The binder covers a patch of a DUF1699 domain-containing protein from Methanococcales, formed by two helices and the loops that follow them. The patch is a strip of leucines and isoleucines bordered by lysines and glutamates. The structures and effects on binding described here are a computer model's presumably reasonable guesses, and none has been measured.

Target sequence: MIEVRGKSPKEIIEKLENMDLKGEDEIYINTELSKDLIIYLLENTNINTIYLPPSKYKRTKEKLINALKEIGLTVKPLKVKVGRPSKNREIVAKYMDKKPWEISKITGLNLKTVEYHYYKIRNESRCKNQQ

Starting binder, 80 residues: PLYPELSPEAAARLRRRDHRIGRKVFARYLREPDRLESGAEFFSLLSPEEQQVLRRIAAAYGGGLASYIFDPAEPSLLQQ

Backbone model:
Amino acid sequence: MIEVRGKSPKEIIEKLENMDLKGEDEIYINTELSKDLIIYLLENTNINTIYLPPSKYKRTKEKLINALKEIGLTVKPLKVKVGRPSKNREIVAKYMDKKPWEISKITGLNLKTVEYHYYKIRNESRCKNQQ
Amino acid sequence: PLYPELSPEAAARLRRRDHRIGRKVFARYLREPDRLESGAEFFSLLSPEEQQVLRRIAAAYGGGLASYIFDPAEPSLLQQ
């Protein structure tokens, strides 16, 4: 399950445009569904299940949920636990002696995910070396 | 089962094809300007294949997509 977080459906779309979603069939989105977000998912992805926070799910029109279900896009509520650290950072941290593309190949993590953690960790290391 | 006259494998293939076409059709519907006054107008702009997909979906699932696109007085366009 891919998790995408943003301040608005527009920000979610922008993040999705920069992701490789090939082979992904389930997504968690922390915002409400907008018309443009639904269009993006229908046209550009093979997603068949959308999870929303329960509060956002309750605000989604039942007619829309039923219509999407008939074309293979199920919408469900899901409460995601807050504050859990990403294990991807810990995984990437083990291979900081390698290049991001090598880490991606070894771990199976998406290259963008690896790059995010790799450069964040490297920047922290540079700050620690400053007095 | 969605298509009871077909083998399970054939029904699954047709369902996947219908979902693929249906997703494009619904995305197109969502893009239409607010001045598009009825689902009948939208339906008339679809190809014969797209129209047939909507008819099969309505027959298989009970018309949730049709209810979203059409008002209750118009769902008959999908049944012929």

The binder lays its first helix across the patch, while its third and fourth helices and the loop between them gather around target Glu70. Each step mutates the best design so far and is compared with it. Mutations are always in the binder, and target residues are identified as such.

## Step 1: Ala60 and Asp71

The binder bearing Ala60 to Gln and Asp71 to Asn is predicted to stick to the target about as well as the starting design. Position 60, in the third helix, and position 71, in a loop, make no lasting contact with the target before or after, which probably explains the indifference. Neither mutation is kept.

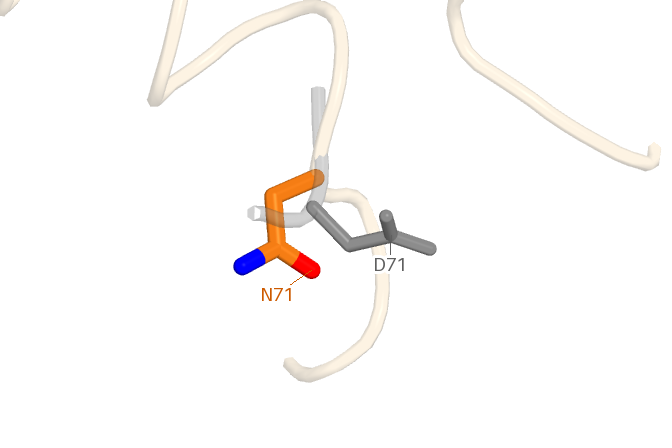
Asp71 to Asn, with no target residue near enough to draw; close-ups show the old side chain in gray, the new one in orange and target residues in blue. These views use one predicted model apiece and draw its polar contacts as dashes; the description keeps to bonds found in a majority of the models.

## Step 2: Ala27, Gly64, Leu65 and Ser67

If the binder takes on Ala27 to Arg, Gly64 to Asp, Leu65 to Gln and Ser67 to Gly, its engagement with the target will likely be severely impaired. The model cannot place this variant reliably, and it is dropped.

Ala27 normally fits against target Leu42 and Glu43, where arginine may be too large. In the fourth helix, the backbones of Gly64 and Leu65 hydrogen-bond to target Glu70, that of Ser67 bonds to target Lys63, and Leu65 rests on target Ala67. Aspartate could repel the glutamate, and glutamine gives up a hydrophobic side chain, but the effects cannot be separated.

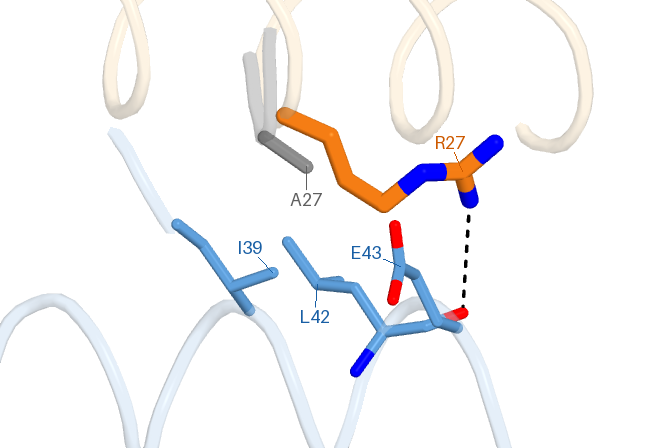
Ala27 to Arg, with target Ile39, Leu42 and Glu43.

## Step 3: Arg23, Ile57, Tyr61 and Tyr68

If Arg23 to Glu, Ile57 to Thr, Tyr61 to Gly and Tyr68 to Arg were made, binding would probably be badly compromised. No dependable complex emerges, and the set is discarded.

Arg23 lies against target Leu42 and Ile71 and hydrogen-bonds to the backbone of target Leu41, Leu42, Thr45 and Ile47. Glutamate cannot donate such bonds. Ile57 and Tyr61 flank target Glu70, and Tyr68 covers target Lys63, Leu64 and Ala67, so their replacements plausibly strip away much of the nonpolar contact too.

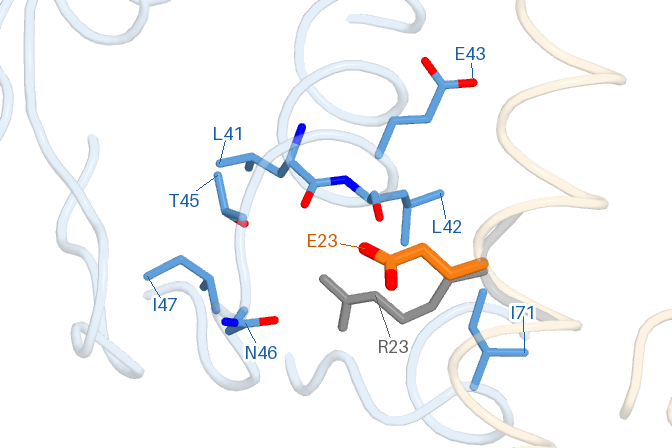
Arg23 to Glu, overlaid on the earlier design's pose, with target residues including Leu41, Leu42, Thr45, Ile47 and Ile71.

## Step 4: Arg23 and Ile57

Should Arg23 to Tyr and Ile57 to Tyr be adopted, the target is expected to be held far more weakly. The variant has no trustworthy placement, so the starting design stays. One ring replaces the arginine that reaches the target backbone, and the other replaces a compact side chain beside target Glu70. Crowding at position 57 is a possible cause, though this step alone cannot show it.

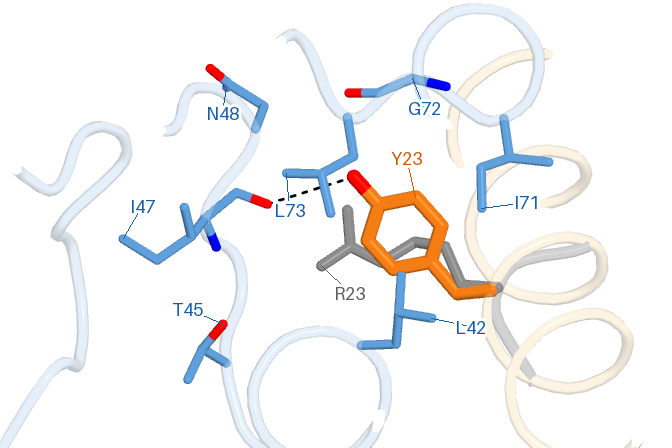
Arg23 to Tyr, with target residues including Leu42, Thr45, Ile47, Ile71 and Gly72.

## Step 5: Pro4 and Leu45

Pro4 to Ala together with Leu45 to Arg is likely an improvement. Position 4 is in the N-terminal loop and position 45 in the second helix, and neither has a lasting hold on the target in either form. The contacts do not explain the gain. Both mutations are carried forward.

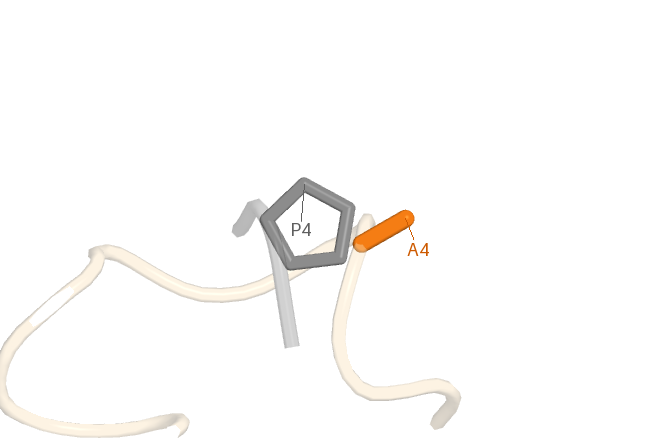
Pro4 to Ala, with no target residue close enough to appear.

## Step 6: Arg23 and Glu74

The variant with Arg23 to Tyr and Glu74 to Arg is likely to bind about as avidly as the best design so far. In that design, Arg23 hydrogen-bonds to the backbone of target Ile47, Ile71 and Gly72. Tyrosine keeps the bonds to Ile47 and Gly72, still lies against target Leu42 and Ile71, and adds contact with target Leu73. Position 74 stays off the interface.

Elsewhere, binder Leu77 reaches target Ser34 and Lys35, while binder His19 loses a hydrogen bond. Tyrosine can apparently serve at position 23, which casts suspicion on Tyr57 in step 4, although the backgrounds differ. Neither mutation is kept.

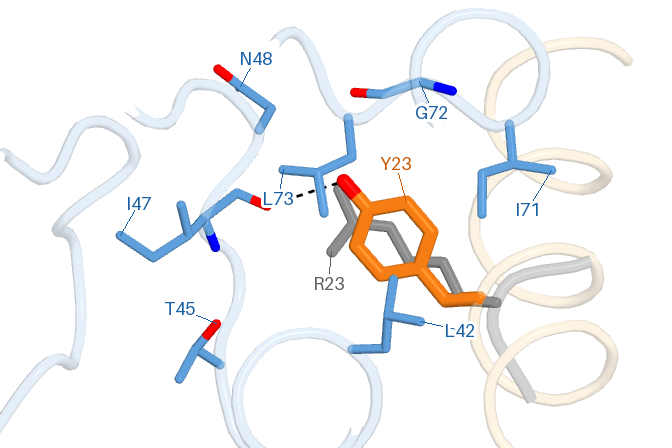
Arg23 to Tyr, with target residues including Leu42, Ile47, Ile71, Gly72 and Leu73.

## Step 7: Arg23, Ala27, Tyr68 and Glu74

The binder bearing Arg23 to Leu, Ala27 to Gly, Tyr68 to Arg and Glu74 to Gln is predicted to stick far less well than the best design so far. Its position on the target is uncertain, and it is set aside.

Unlike arginine or tyrosine, a leucine side chain cannot hydrogen-bond to the target backbone. Glycine removes the methyl group resting on target Leu42 and may loosen the helix. Arg68 puts a positive charge near target Lys63, as in step 3. Any of these could contribute.

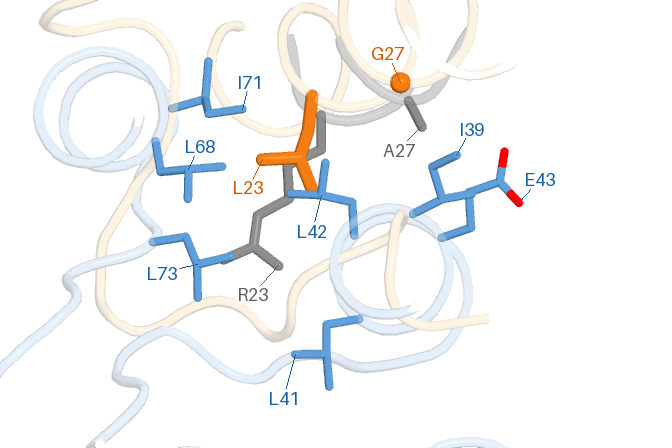
Arg23 to Leu and Ala27 to Gly, overlaid on the earlier design's pose, with target residues including Ile39, Leu42, Glu43 and Ile71.

## Step 8: Leu77

If the binder takes on Leu77 to Lys, its engagement with the target will likely be preserved. In the best design so far this fifth-helix residue has no persistent target contact, and lysine makes none either, so the new charge seems to matter little. Leu77 stays.

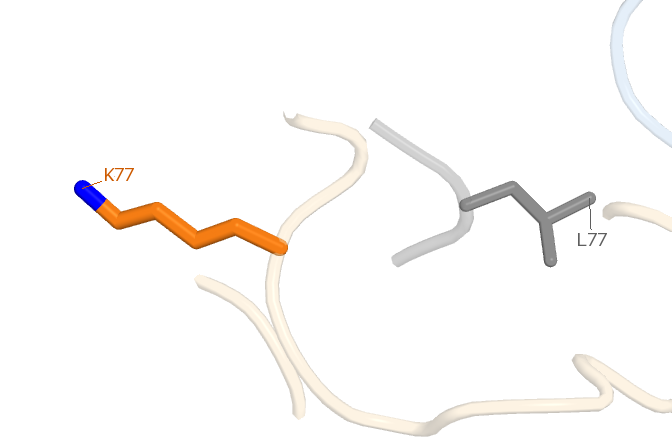
Leu77 to Lys, with the old binder overlaid on the new pose and no target residue in range.

## Step 9: Pro33

If Pro33 to Gln were made, binding would probably be improved. Proline, at the end of the first helix, has no lasting target contact, whereas glutamine hydrogen-bonds to target Lys35. Binder Arg23 also gains a bond to the backbone of target Leu42. The benefit could come from these bonds or from freeing the helix end of proline's rigid ring. Gln33 is carried forward.

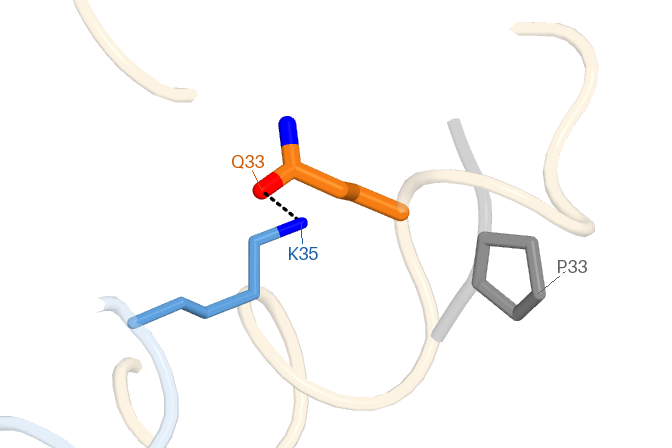
Pro33 to Gln, with target Lys35.

## Step 10: Arg45 and Gln79

Should Arg45 to Leu and Gln79 to Asn be adopted, the target is expected to be held about equally tightly. Neither position settles against the target before or after. Restoring Leu45 at no clear cost hints that the arginine is not essential to the gain in step 5. The best design so far stands.

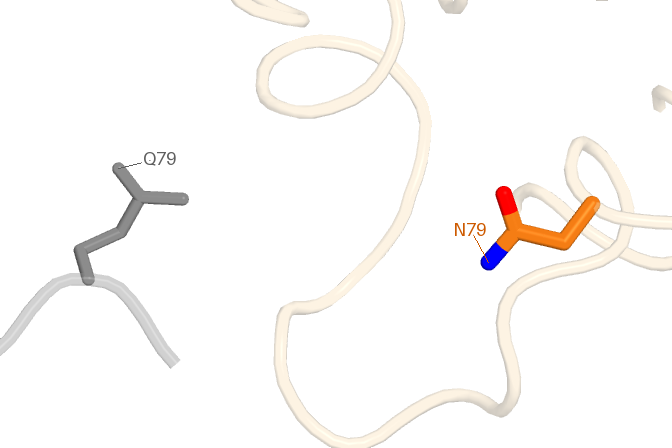
Gln79 to Asn, with the old binder overlaid on the new pose and no target residue nearby.

## Step 11: Arg16, His19, Ala73 and Pro75

Combining Arg16 to Ala, His19 to Gln, Ala73 to Ser and Pro75 to Met is likely an improvement. Only position 19 is steadily at the interface. Glutamine keeps histidine's contact with target Ile71 and Gly72 but loses its hydrogen bond to the backbone of target Glu70, so the contacts offer no clear reason for the gain. Subtle changes in the first or fifth helix may be involved. All four mutations are carried forward, with none singled out.

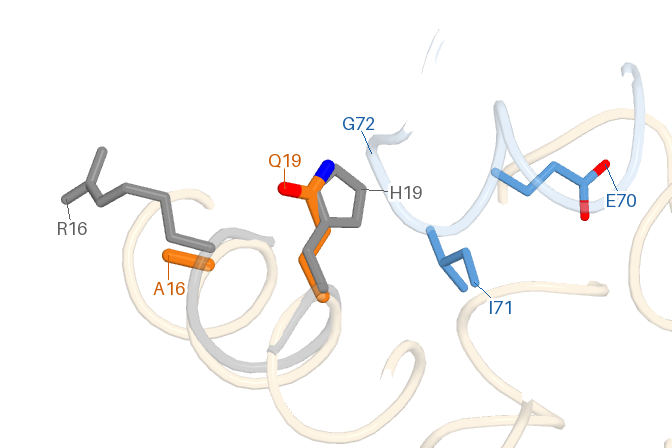
His19 to Gln and Arg16 to Ala, with target Glu70, Ile71 and Gly72.

## Step 12: Tyr61

The Tyr61 to Phe variant is likely to bind about as avidly as the best design so far. Both rings lean on target Glu70 from the binder's loop, suggesting that the hydroxyl is dispensable. Binder Arg15 picks up a hydrogen bond to the backbone of that glutamate, with no evident benefit. Tyr61 is retained.

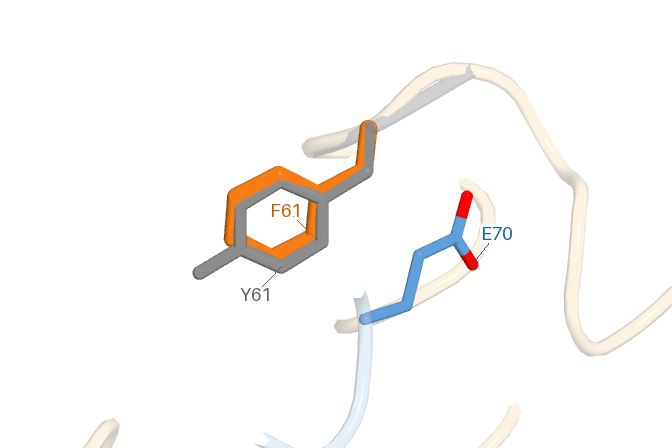
Tyr61 to Phe, with target Glu70.

## Step 13: Ile57 and Gly64

The binder bearing Ile57 to Val and Gly64 to Gln is predicted to stick as well as the best design so far. Valine, branched like isoleucine, still meets target Glu70. Gln64 keeps the backbone hydrogen bond to that residue and adds side-chain contact with it and target Asn66, while binder Phe26 loses touch with target Ala67. The backbone bond evidently does not require glycine. Neither mutation is kept.

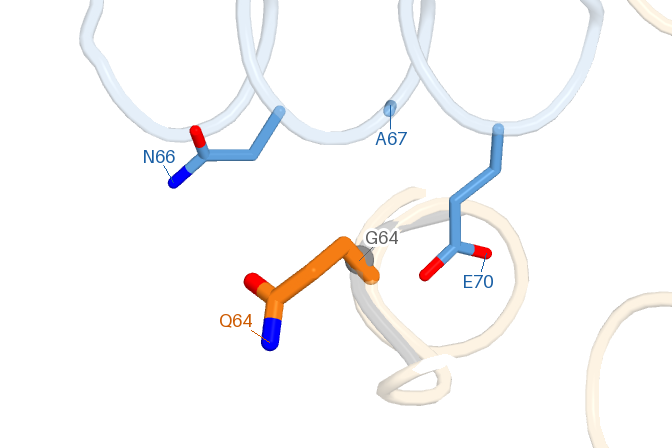
Gly64 to Gln, with target Asn66, Ala67 and Glu70.

## Step 14: Glu5, Glu32, Gln33 and Leu65

If the binder takes on Glu5 to Asp, Glu32 to Leu, Gln33 to Met and Leu65 to Asp, its engagement will likely be severely impaired. Positions 5 and 32 remain off the interface, and Met33 rests on target Lys35, which Gln33 now only grazes.

Asp65 loses leucine's contacts with target Ala67 and Glu70. The binder shifts, and the backbone hydrogen bonds from Gly62 through position 65 to target Glu70 all disappear. An acid beside this glutamate, in place of a hydrophobic anchor, is the likeliest cause, though it is not tested alone. The set is dropped.

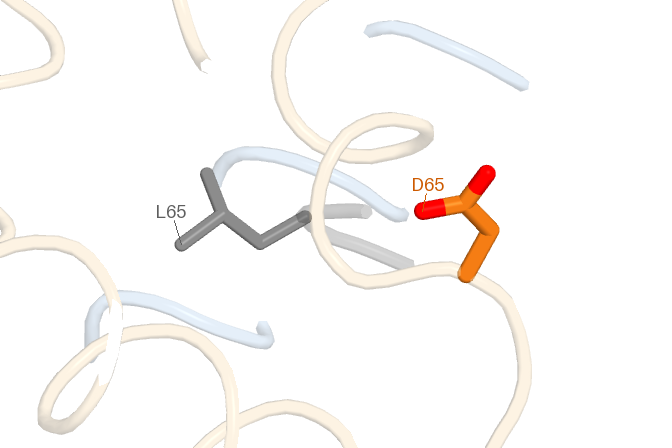
Leu65 to Asp, with the old binder overlaid on the new pose and no target residue close enough to draw.

## Step 15: Asp34 and Gly64

If Asp34 to Glu and Gly64 to Ala were made, binding would probably be much the same. Either acid at position 34 forms a salt bridge with target Lys35, whose flexible side chain presumably accommodates both lengths. Ala64 keeps the backbone bond to target Glu70 and touches target Asn66, while binder Phe26 again loses target Ala67. Neither mutation is kept.

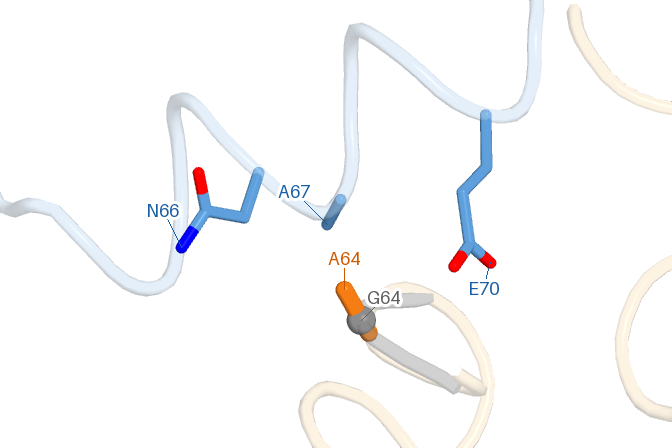
Gly64 to Ala, with target Asn66, Ala67 and Glu70.

## Step 16: Gln33 and Ser73

Should Gln33 to Met and Ser73 to Ala be adopted, the target is expected to be held about equally tightly. Methionine, like glutamine, only brushes target Lys35, and position 73 stays off the interface. The gain in step 9 may therefore owe more to removing proline than to the glutamine's hydrogen bond. Met33 also looks an unlikely cause of the loss in step 14. The best design so far is unchanged.

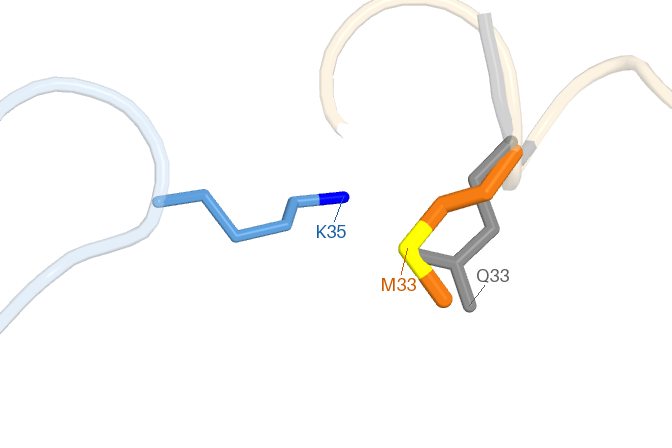
Gln33 to Met, with target Lys35.

## Step 17: Ala4, Gln19, Gln33 and Arg45

The combination of Ala4 to Pro, Gln19 to His, Gln33 to Pro and Arg45 to Leu is likely a setback. All four restore starting residues. His19 regains its bond to the backbone of target Glu70, Pro33 skims target Lys35, and positions 4 and 45 remain away from the target.

Binder Arg23 trades its bonds to the backbone of target Leu41, Leu42 and Thr45 for bonds to target Ile71 and Gly72. That rearrangement may contribute, but no single reversion can be blamed, and none is kept.

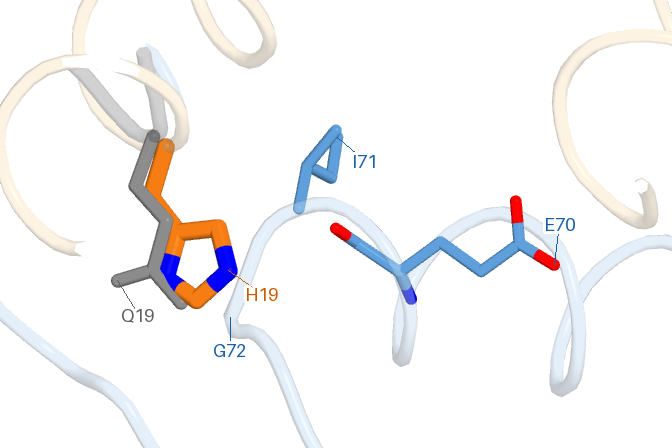
Gln19 to His, with target Glu70, Ile71 and Gly72.

## Step 18: Leu30, Ile57, Tyr61 and Leu65

The variant with Leu30 to Phe, Ile57 to Leu, Tyr61 to Phe and Leu65 to Glu is likely to bind far less avidly than the best design so far. Phe30 keeps leucine's contact with target Ile38 and Ile39 and adds target Lys35. Phe61 still meets target Glu70, but Leu57 only grazes it, and Glu65 loses its hold on the target.

The binder shifts, and a new salt bridge between binder Glu74 and target Lys63 does not compensate. Phe61 is tolerated alone, and the echo of step 14 points to the acid at position 65, though Phe30 and Leu57 may add to the loss. The set is discarded.

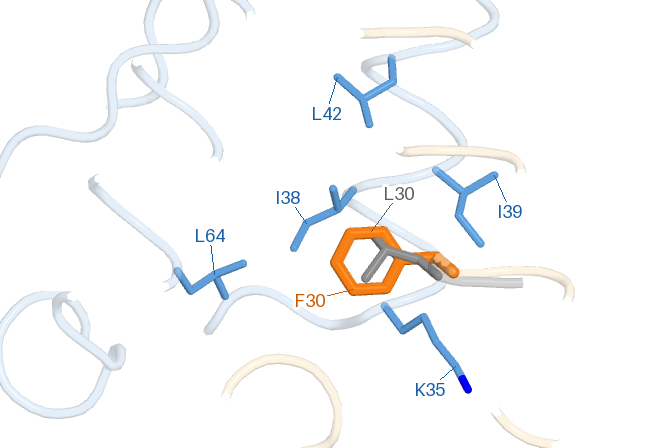
Leu30 to Phe, with target Lys35, Ile38, Ile39, Leu42 and Leu64.

## Step 19: Leu30

The binder bearing Leu30 to Trp is predicted to stick less well than the best design so far. Tryptophan still covers target Ile38 and Ile39, extends to target Lys35 and Leu64, and hydrogen-bonds to that lysine through its backbone. Yet binder Gly62 loses its backbone bond to target Glu70. The bulky ring may nudge the binder out of its fit, costing more than the added contact returns. Leu30 stays.

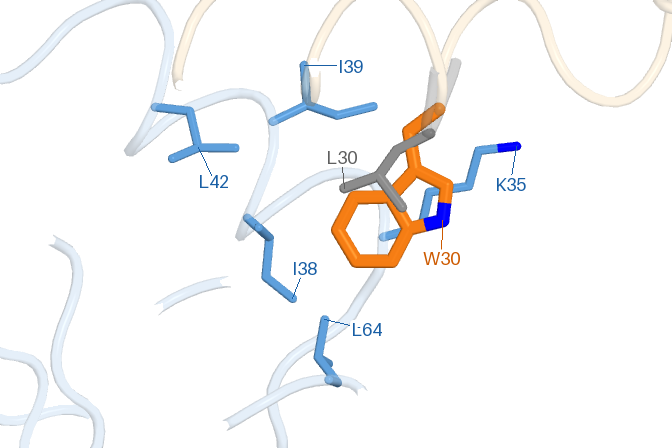
Leu30 to Trp, with target Lys35, Ile38, Ile39, Leu42 and Leu64.

## The resulting design

The best design overall comes from step 11. It carries Pro4 to Ala, Arg16 to Ala, His19 to Gln, Pro33 to Gln, Leu45 to Arg, Ala73 to Ser and Pro75 to Met. It is predicted to bind far better than the starting design, with a confidently modelled interface.

Final sequence: PLYAELSPEAAARLRARDQRIGRKVFARYLREQDRLESGAEFFSRLSPEEQQVLRRIAAAYGGGLASYIFDPSEMSLLQQ

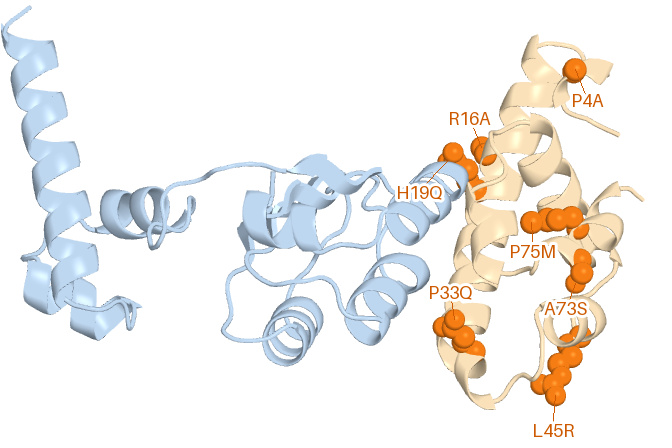
The whole final complex, with the target in pale blue, the binder in pale orange and side chains that differ from the start as orange spheres.

## What this target wants from a binder

The predictions favor a first helix that fits the hydrophobic strip closely. Binder Phe26, never varied, covers target Leu42, Leu64, Leu68 and Ile71, with small Ala27 alongside and leucine preferred over tryptophan at position 30. Position 23 appears to need a long side chain that can hydrogen-bond to the target backbone, either arginine or, in one setting, tyrosine. At the rim, binder Arg31 pairs with target Glu43, and either acid at position 34 pairs with target Lys35.

Around target Glu70, the predictions favor backbone hydrogen bonds from binder positions 62 to 65, supported by Leu65, isoleucine or valine at 57, and an aromatic ring at 61. Position 64 accepts glycine, alanine or glutamine, and Tyr68 covers target Lys63 and Leu64. Every favorable step removes a proline at the edge of the interface or away from it, although only position 33 is tested alone.

The predictions argue against tryptophan at binder position 30 and proline at 33. On evidence from combined mutations only, they also argue against acidic or polar replacements for Leu65, tyrosine at 57, arginine at 68, and glutamate or leucine at 23.